# Designing an antibody Fv against a PqqD family protein

The target is a PqqD family protein from a Dermatophilaceae bacterium: MTDPVVTATEVADALVGDDGAVVLVVSGGQHHVLRLSLLGQAIREIAATGVPMSRLTDELVGRFGGAGADPAADVVALVNQLESAGLVRVDG

The starting Fv, numbered sequentially along each chain: VH: EVQLQQSGPELVKPGASVKISCKASGYTFTRSKMNWMKQSPEKSLEWIGEINPKTGVTTDNQKFKAKATLTVDKSSSTAYMQLKSLTSEDSAVYYCARGPLLYWGQGTSVTVSS VL: DIVLTQSPASLAVSLGQRATISCRASESVLAVDGNYLQWYQQKPGQPPKVLIYAALFRISGVPARFSGSGSGTDFSLNIHPVEEDDIAMYFCQQGKQFPLTFGGGTKLEIK

All structures and binding effects described here are computed predictions, not measurements.

## Heavy R31E, light L30H and light G95E

Heavy R31 meets target D18 through packing, a salt bridge and a backbone hydrogen bond. Light L30 grazes target Q81, and the light G95 backbone hydrogen-bonds to target R35. What happens with glutamate, histidine and glutamate in their places?

Result: Predicted affinity falls sharply, and the mutant cannot be placed reliably on the target. Repulsion between heavy E31 and target D18 is plausible, but any of the changes could contribute.

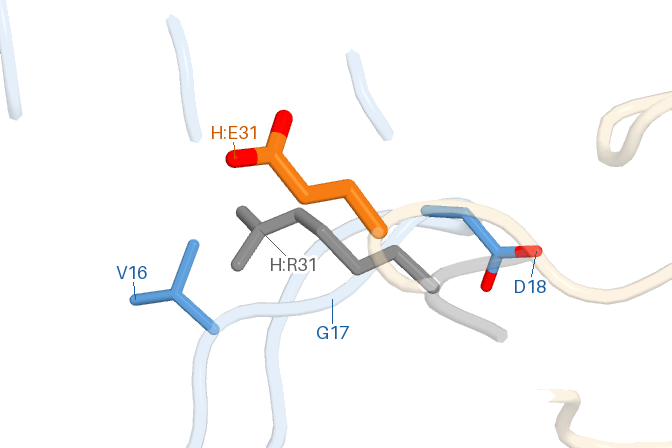
Heavy R31E beside target V16, G17 and D18, with the old side chain gray, the new one orange and target residues blue. Dashes in these pictures mark polar contacts in a single prediction; the text counts only contacts that most of the models share.

## Heavy G99H

Heavy G99, in CDR-H3, only brushes target D19. How does a histidine fare here?

Result: The predicted effect is strongly negative, and no dependable binding geometry emerges. The loop may need glycine's small size or backbone freedom.

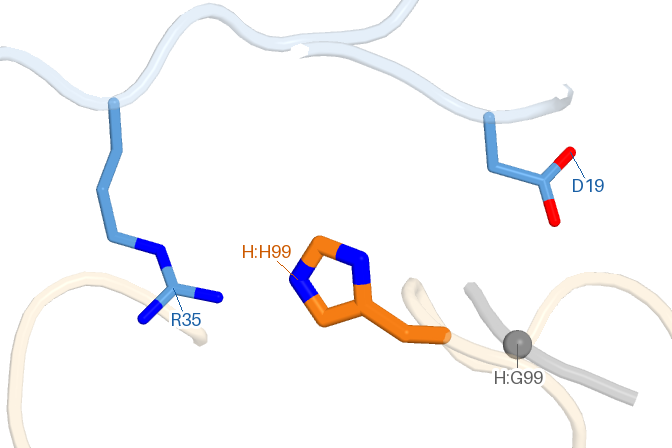
Heavy G99H with target D19 and R35.

## Light Y36S, Y53W and I59V

Light Y36 rests against target R35 and S37, hydrogen-bonding to the S37 backbone. Light Y53, in the framework, contacts target L38, L39 and F64 and bonds to the L38 backbone. Light I59 shares a backbone hydrogen bond with target F64. What follows from replacing all three?

Result: The changes are predicted to diminish binding greatly, leaving the pose uncertain. Neither serine nor tryptophan can position a hydroxyl as tyrosine does, which may be part of the cost.

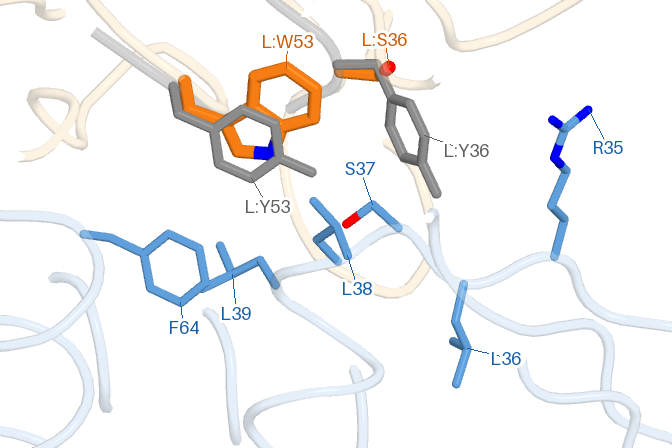
Light Y53W and Y36S with target R35 through L39 and F64.

## Light L30V

Light L30, in CDR-L1, just reaches target Q81. Does shortening it to valine matter?

Result: Predicted affinity falls. Valine still grazes target Q81. Elsewhere some packing is gained, but hydrogen bonds from heavy S32 to target D19 and light R58 to target G65 disappear, suggesting an indirect shift in fit.

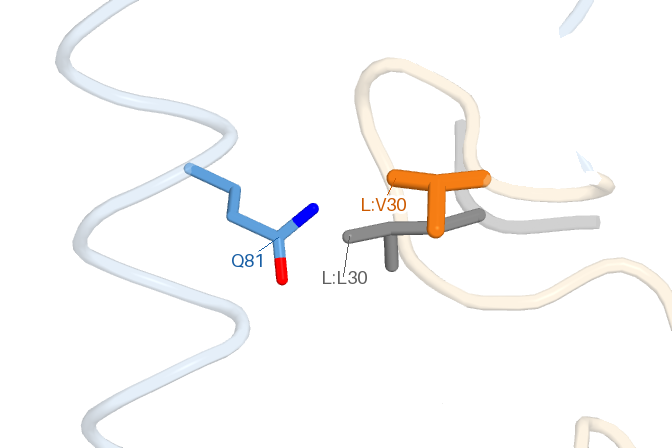
Light L30V near target Q81.

## Light L30I, A54P and F57Q

Light L30 and A54 skim target Q81 and L39 respectively, while light F57 lies against target L39 and F64. What do isoleucine, proline and glutamine do here?

Result: The predicted effect is strongly negative, with no trustworthy pose. Glutamine may suit the nonpolar surface poorly, or proline may distort CDR-L2; this mutant cannot separate the causes.

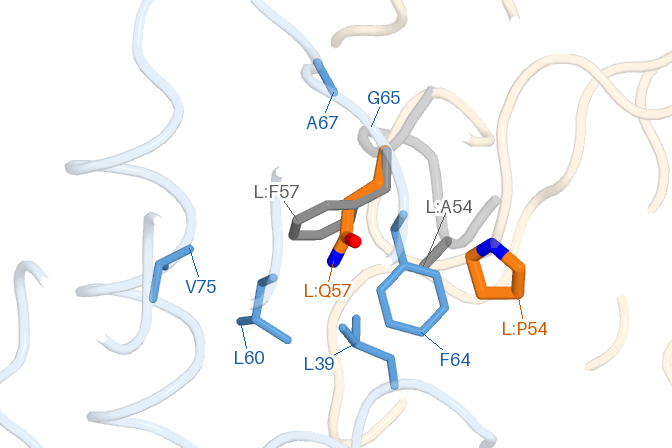
Light F57Q and A54P, laid onto the earlier design's pose, near target L39, L60 and F64.

## Heavy S32K and light G95Q

Heavy S32 hydrogen-bonds to target D19, as the light G95 backbone does to target R35. What comes of longer side chains at both sites?

Result: The pair is predicted to diminish binding, and its contacts cannot be assigned reliably. Lysine complements an aspartate in charge, but either site may lack room.

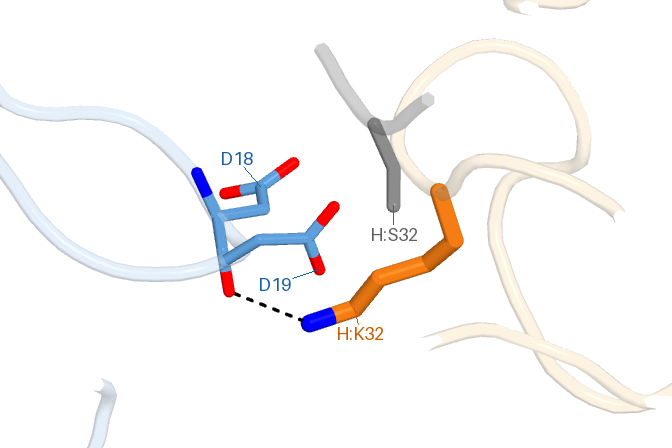
Heavy S32K beside target D18 and D19.

## Light S60F

Light S60, in CDR-L2, has only glancing contact with target F64. What if it becomes phenylalanine?

Result: Predicted affinity holds about steady, so the starting design remains the baseline. The ring merely skims target G62, R63 and F64, probably burying little surface.

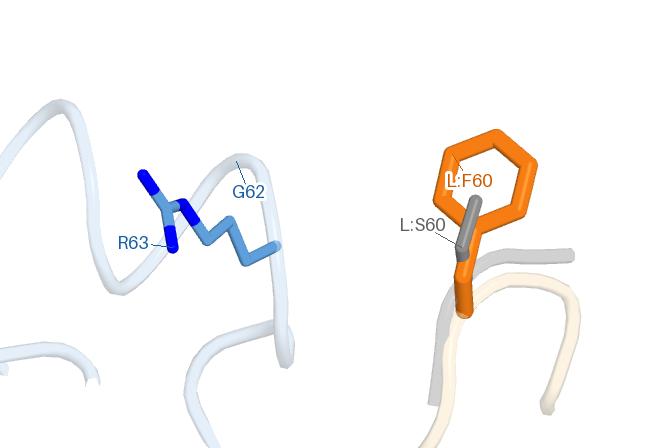
Light S60F near target G62 and R63.

## Light F57W

Light F57, also in CDR-L2, sits against target L39 and F64. How does the larger tryptophan compare?

Result: Predicted affinity rises, and this mutant becomes the baseline. Tryptophan keeps both contacts and adds target L60, V61, A67 and V75, although light R58 loses a hydrogen bond to the target G66 backbone. The broader ring probably fills this largely helical, hydrophobic patch more completely.

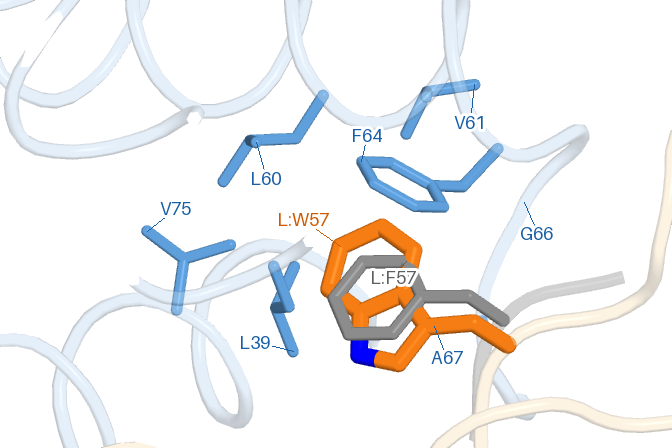
Light F57W among target L39, L60, V61, F64, A67 and V75.

## Light V32F

Light V32, in CDR-L1, leans on target A85. What does a bigger hydrophobic side chain do there?

Result: The predicted effect is negative. Phenylalanine reaches target L34, L36, L82 and L87 as well as A85, but neighboring light D33 loses its packing against target G40. The ring may displace its own loop, so wider contact need not mean a better fit.

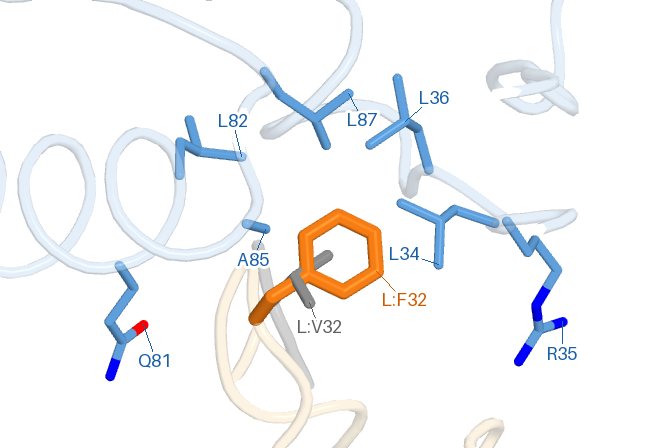
Light V32F among target L34, L36, L82, A85 and L87.

## Heavy P100E and light I59L

Heavy P100 rests against target L38, and light I59 now only grazes target F64. What happens with glutamate and leucine, respectively?

Result: The pair is predicted to boost binding and joins the baseline. Heavy E100 contacts target S37 and L38 and hydrogen-bonds to the L38 backbone, while light L59 settles against target F64. Light Y53 trades its packing against target L38 for a bond to the L39 backbone. A carboxylate can accept hydrogen bonds that proline's ring cannot, which may help, though neither change is tested alone.

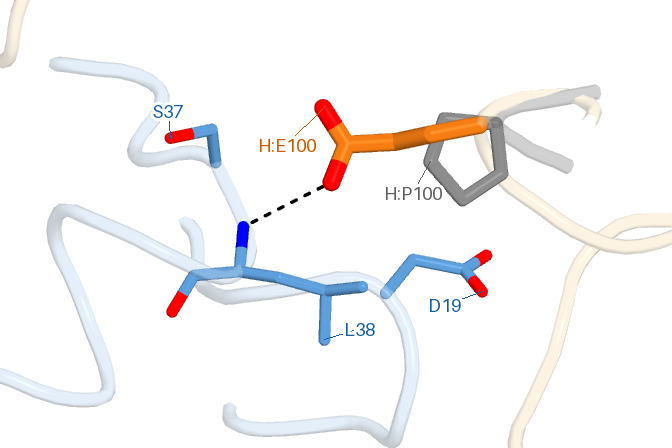
Heavy P100E with target D19, S37 and L38.

## Heavy N52D

Heavy N52, in CDR-H2, has no lasting contact with the target. Does a negative charge here make a difference?

Result: The predicted effect is roughly neutral, and the baseline stays. Aspartate finds no steady partner either, presumably being too far away.

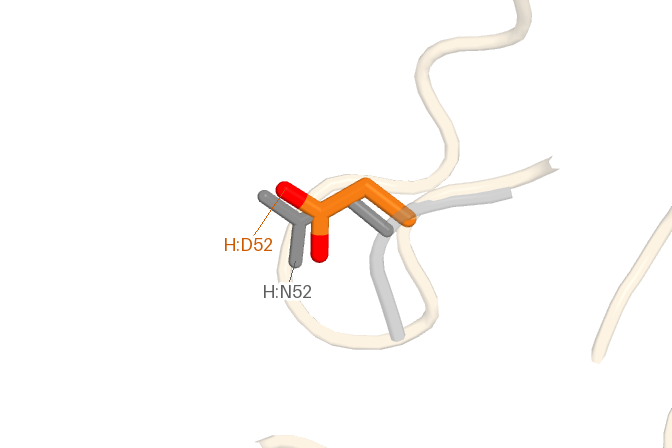
Heavy N52D, with no target residue close enough to draw.

## Heavy L102F and light Y36E

Heavy L102 brushes target L38, while light Y36 lies against target R35 and S37 and bonds to the S37 backbone. What if the heavy chain gains a ring and the light chain gives one up?

Result: Predicted affinity falls steeply. Heavy F102 presses against target L38, but light E36 scarcely reaches target S37, and heavy R98 loses its salt bridge to target D18. Removing the tyrosine is a likely cause, though not an isolated one.

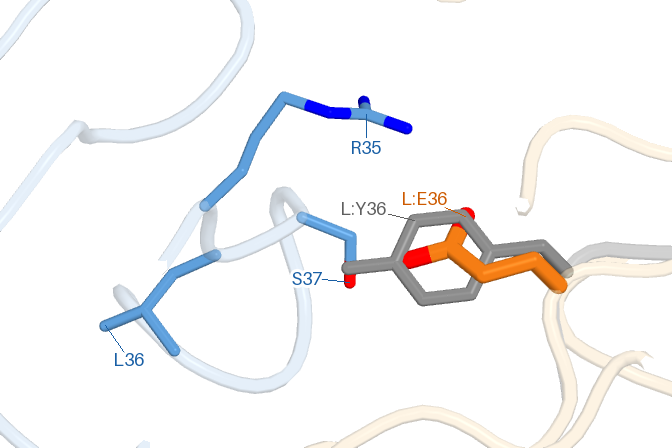
Light Y36E beside target R35, L36 and S37.

## Heavy P53A

Heavy P53, in CDR-H2, makes no persistent target contact. What does the more flexible alanine do?

Result: Predicted binding is essentially unchanged, and the baseline stays. Alanine also remains clear of the target, and the loop apparently tolerates either residue.

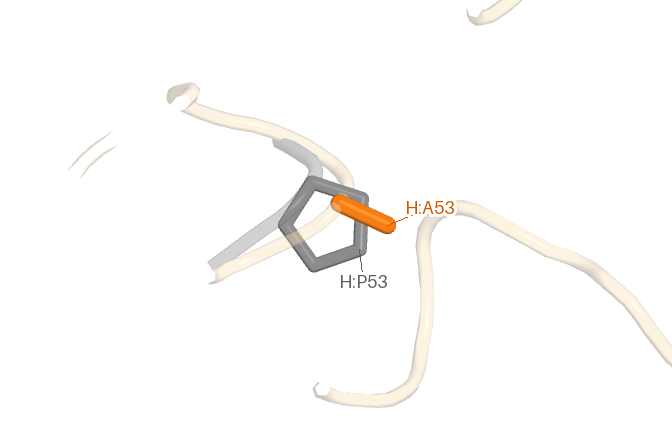
Heavy P53A, with no target residue near enough to show.

## Light D33T

Light D33 fits against target L36 and G40 and hydrogen-bonds to both the backbone and side chain of target S37. How does threonine perform in its place?

Result: This change is predicted to diminish binding greatly. Threonine keeps the same contacts, while light Y53 swaps its bond to the target L39 backbone for packing against L38. The contacts do not explain so large a loss; aspartate's charge or shape may matter.

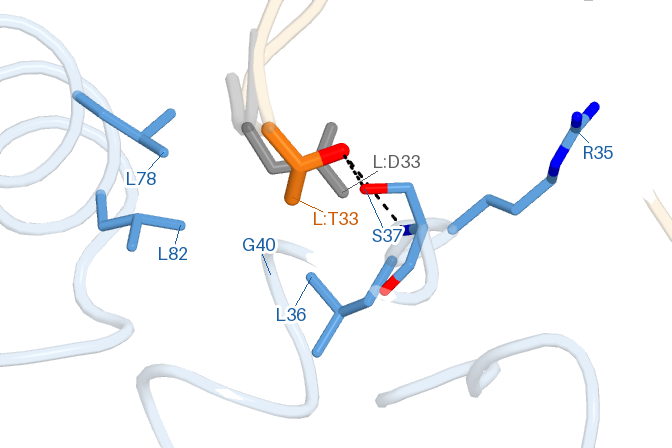
Light D33T with target L36, S37 and G40.

## Heavy P53A, light A31G and light K96L

Heavy P53 has no steady target partner, while the backbones of light A31 and K96 hydrogen-bond to target Q81 and R35 respectively. How do alanine, glycine and leucine fare together?

Result: The predicted effect is positive, and all three enter the baseline. Both bonds persist, heavy A53 stays out of contact, and light Y36 exchanges packing against target R35 for a bond to its backbone. Removing lysine may ease repulsion from that arginine, and glycine may relax CDR-L1. Heavy P53A is about neutral alone, which points toward the light changes without separating them.

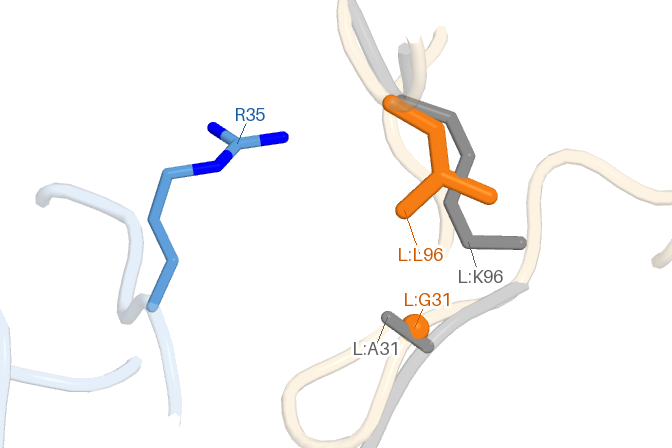
Light K96L and A31G, with target R35.

## Light W57F, L59I and L96V

Light W57 covers the patch around target L39 and F64, light L59 now only skims F64, and the light L96 backbone bonds to target R35. What if the first two revert and the third becomes valine?

Result: Predicted affinity falls. Light F57 gains target L78 but loses V61, A67 and V75, while light I59 and V96 keep their predecessors' contacts. This agrees with the earlier preference for tryptophan, though the other changes may contribute.

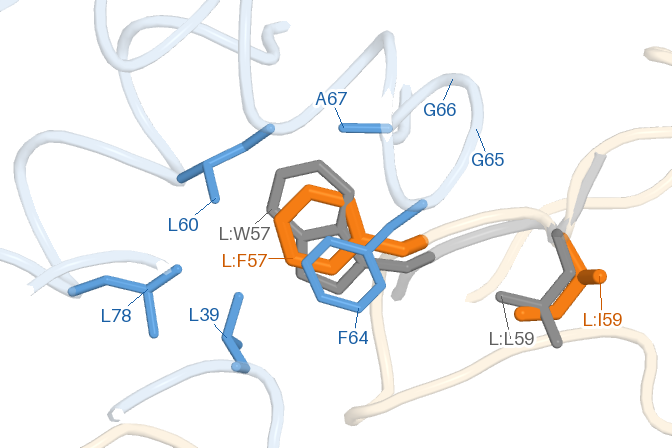
Light W57F and L59I near target L39, L60, F64 and L78.

## Heavy R31W and light L30D

Heavy R31 forms a salt bridge with target D18, and light L30 now rests against target Q81. What do tryptophan and aspartate bring to these sites?

Result: The predicted effect is negative. Heavy W31 retains the packing and backbone bond with target D18 but not the salt bridge. Light D30 hydrogen-bonds to target Q81, while heavy S32 loses its bond to target D19. Poorer pairing with this acidic loop is one plausible cause, and losing the leucine is another.

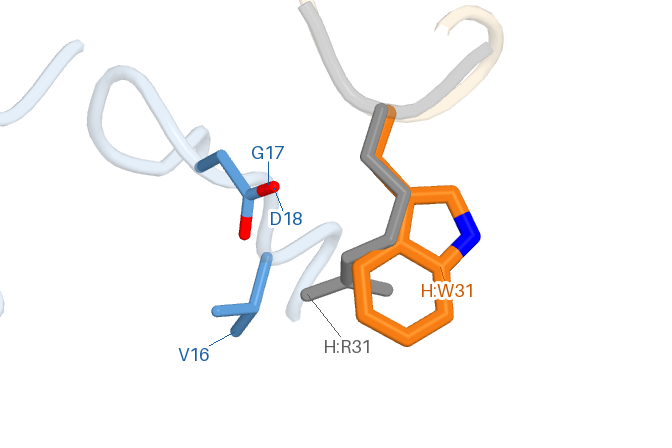
Heavy R31W beside target V16, G17 and D18.

## Heavy G99R, light Y36Q and light R58D

Heavy G99 grazes target D19. Light Y36 lies against target S37 and bonds to the R35 and S37 backbones, and light R58 shares a backbone bond with target G66. What follows from arginine, glutamine and aspartate here?

Result: Predicted affinity falls sharply. Heavy R99 gains hydrogen bonds with target D18 and D19 and contact with L38, and light D58 keeps the backbone bond. Light Q36, however, hardly reaches target S37. Losing the tyrosine may outweigh the gains, or replacing the glycine may itself be costly, as with heavy G99H.

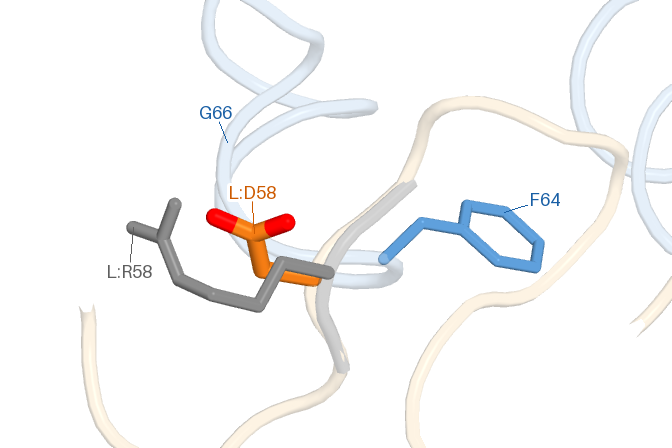
Light R58D near target F64 and G66.

## The final design and what this target wants

The best design combines heavy P53A and P100E with light A31G, F57W, I59L and K96L. Its predicted affinity is far above the starting design's, and its interface is modelled with confidence.

Its sequence: VH: EVQLQQSGPELVKPGASVKISCKASGYTFTRSKMNWMKQSPEKSLEWIGEINAKTGVTTDNQKFKAKATLTVDKSSSTAYMQLKSLTSEDSAVYYCARGELLYWGQGTSVTVSS VL: DIVLTQSPASLAVSLGQRATISCRASESVLGVDGNYLQWYQQKPGQPPKVLIYAALWRLSGVPARFSGSGSGTDFSLNIHPVEEDDIAMYFCQQGLQFPLTFGGGTKLEIK

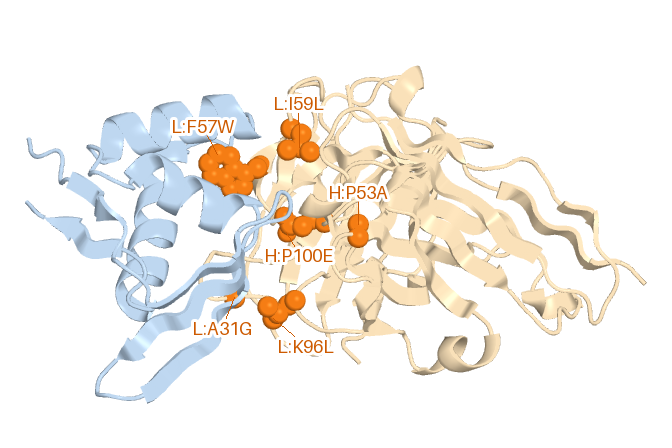
The whole final complex, with the target pale blue, the binder pale orange and side chains that differ from the start as orange spheres.

The predictions favor a large aromatic at light 57, where tryptophan spans the hydrophobic patch around target L39 and F64. Along target R35 through L39, they favor side chains that hydrogen-bond to the backbone: aspartate at light 33 and, on the evidence of combined changes, tyrosines at light 36 and 53 and glutamate at heavy 100. The acidic target loop at D18 and D19 appears to want positive charge and hydrogen bonds, supplied by heavy R31, R98 and S32 and the heavy K33 backbone. Light G31, L59 and L96 are supported only in combination.

The predictions argue against bulk at heavy 99 or light 32, valine at light 30, threonine at light 33 and, less directly, giving up heavy R31 or light G95 and Y36. They favor extra size where it fills the hydrophobic patch while sparing the polar contacts around target D18 and S37.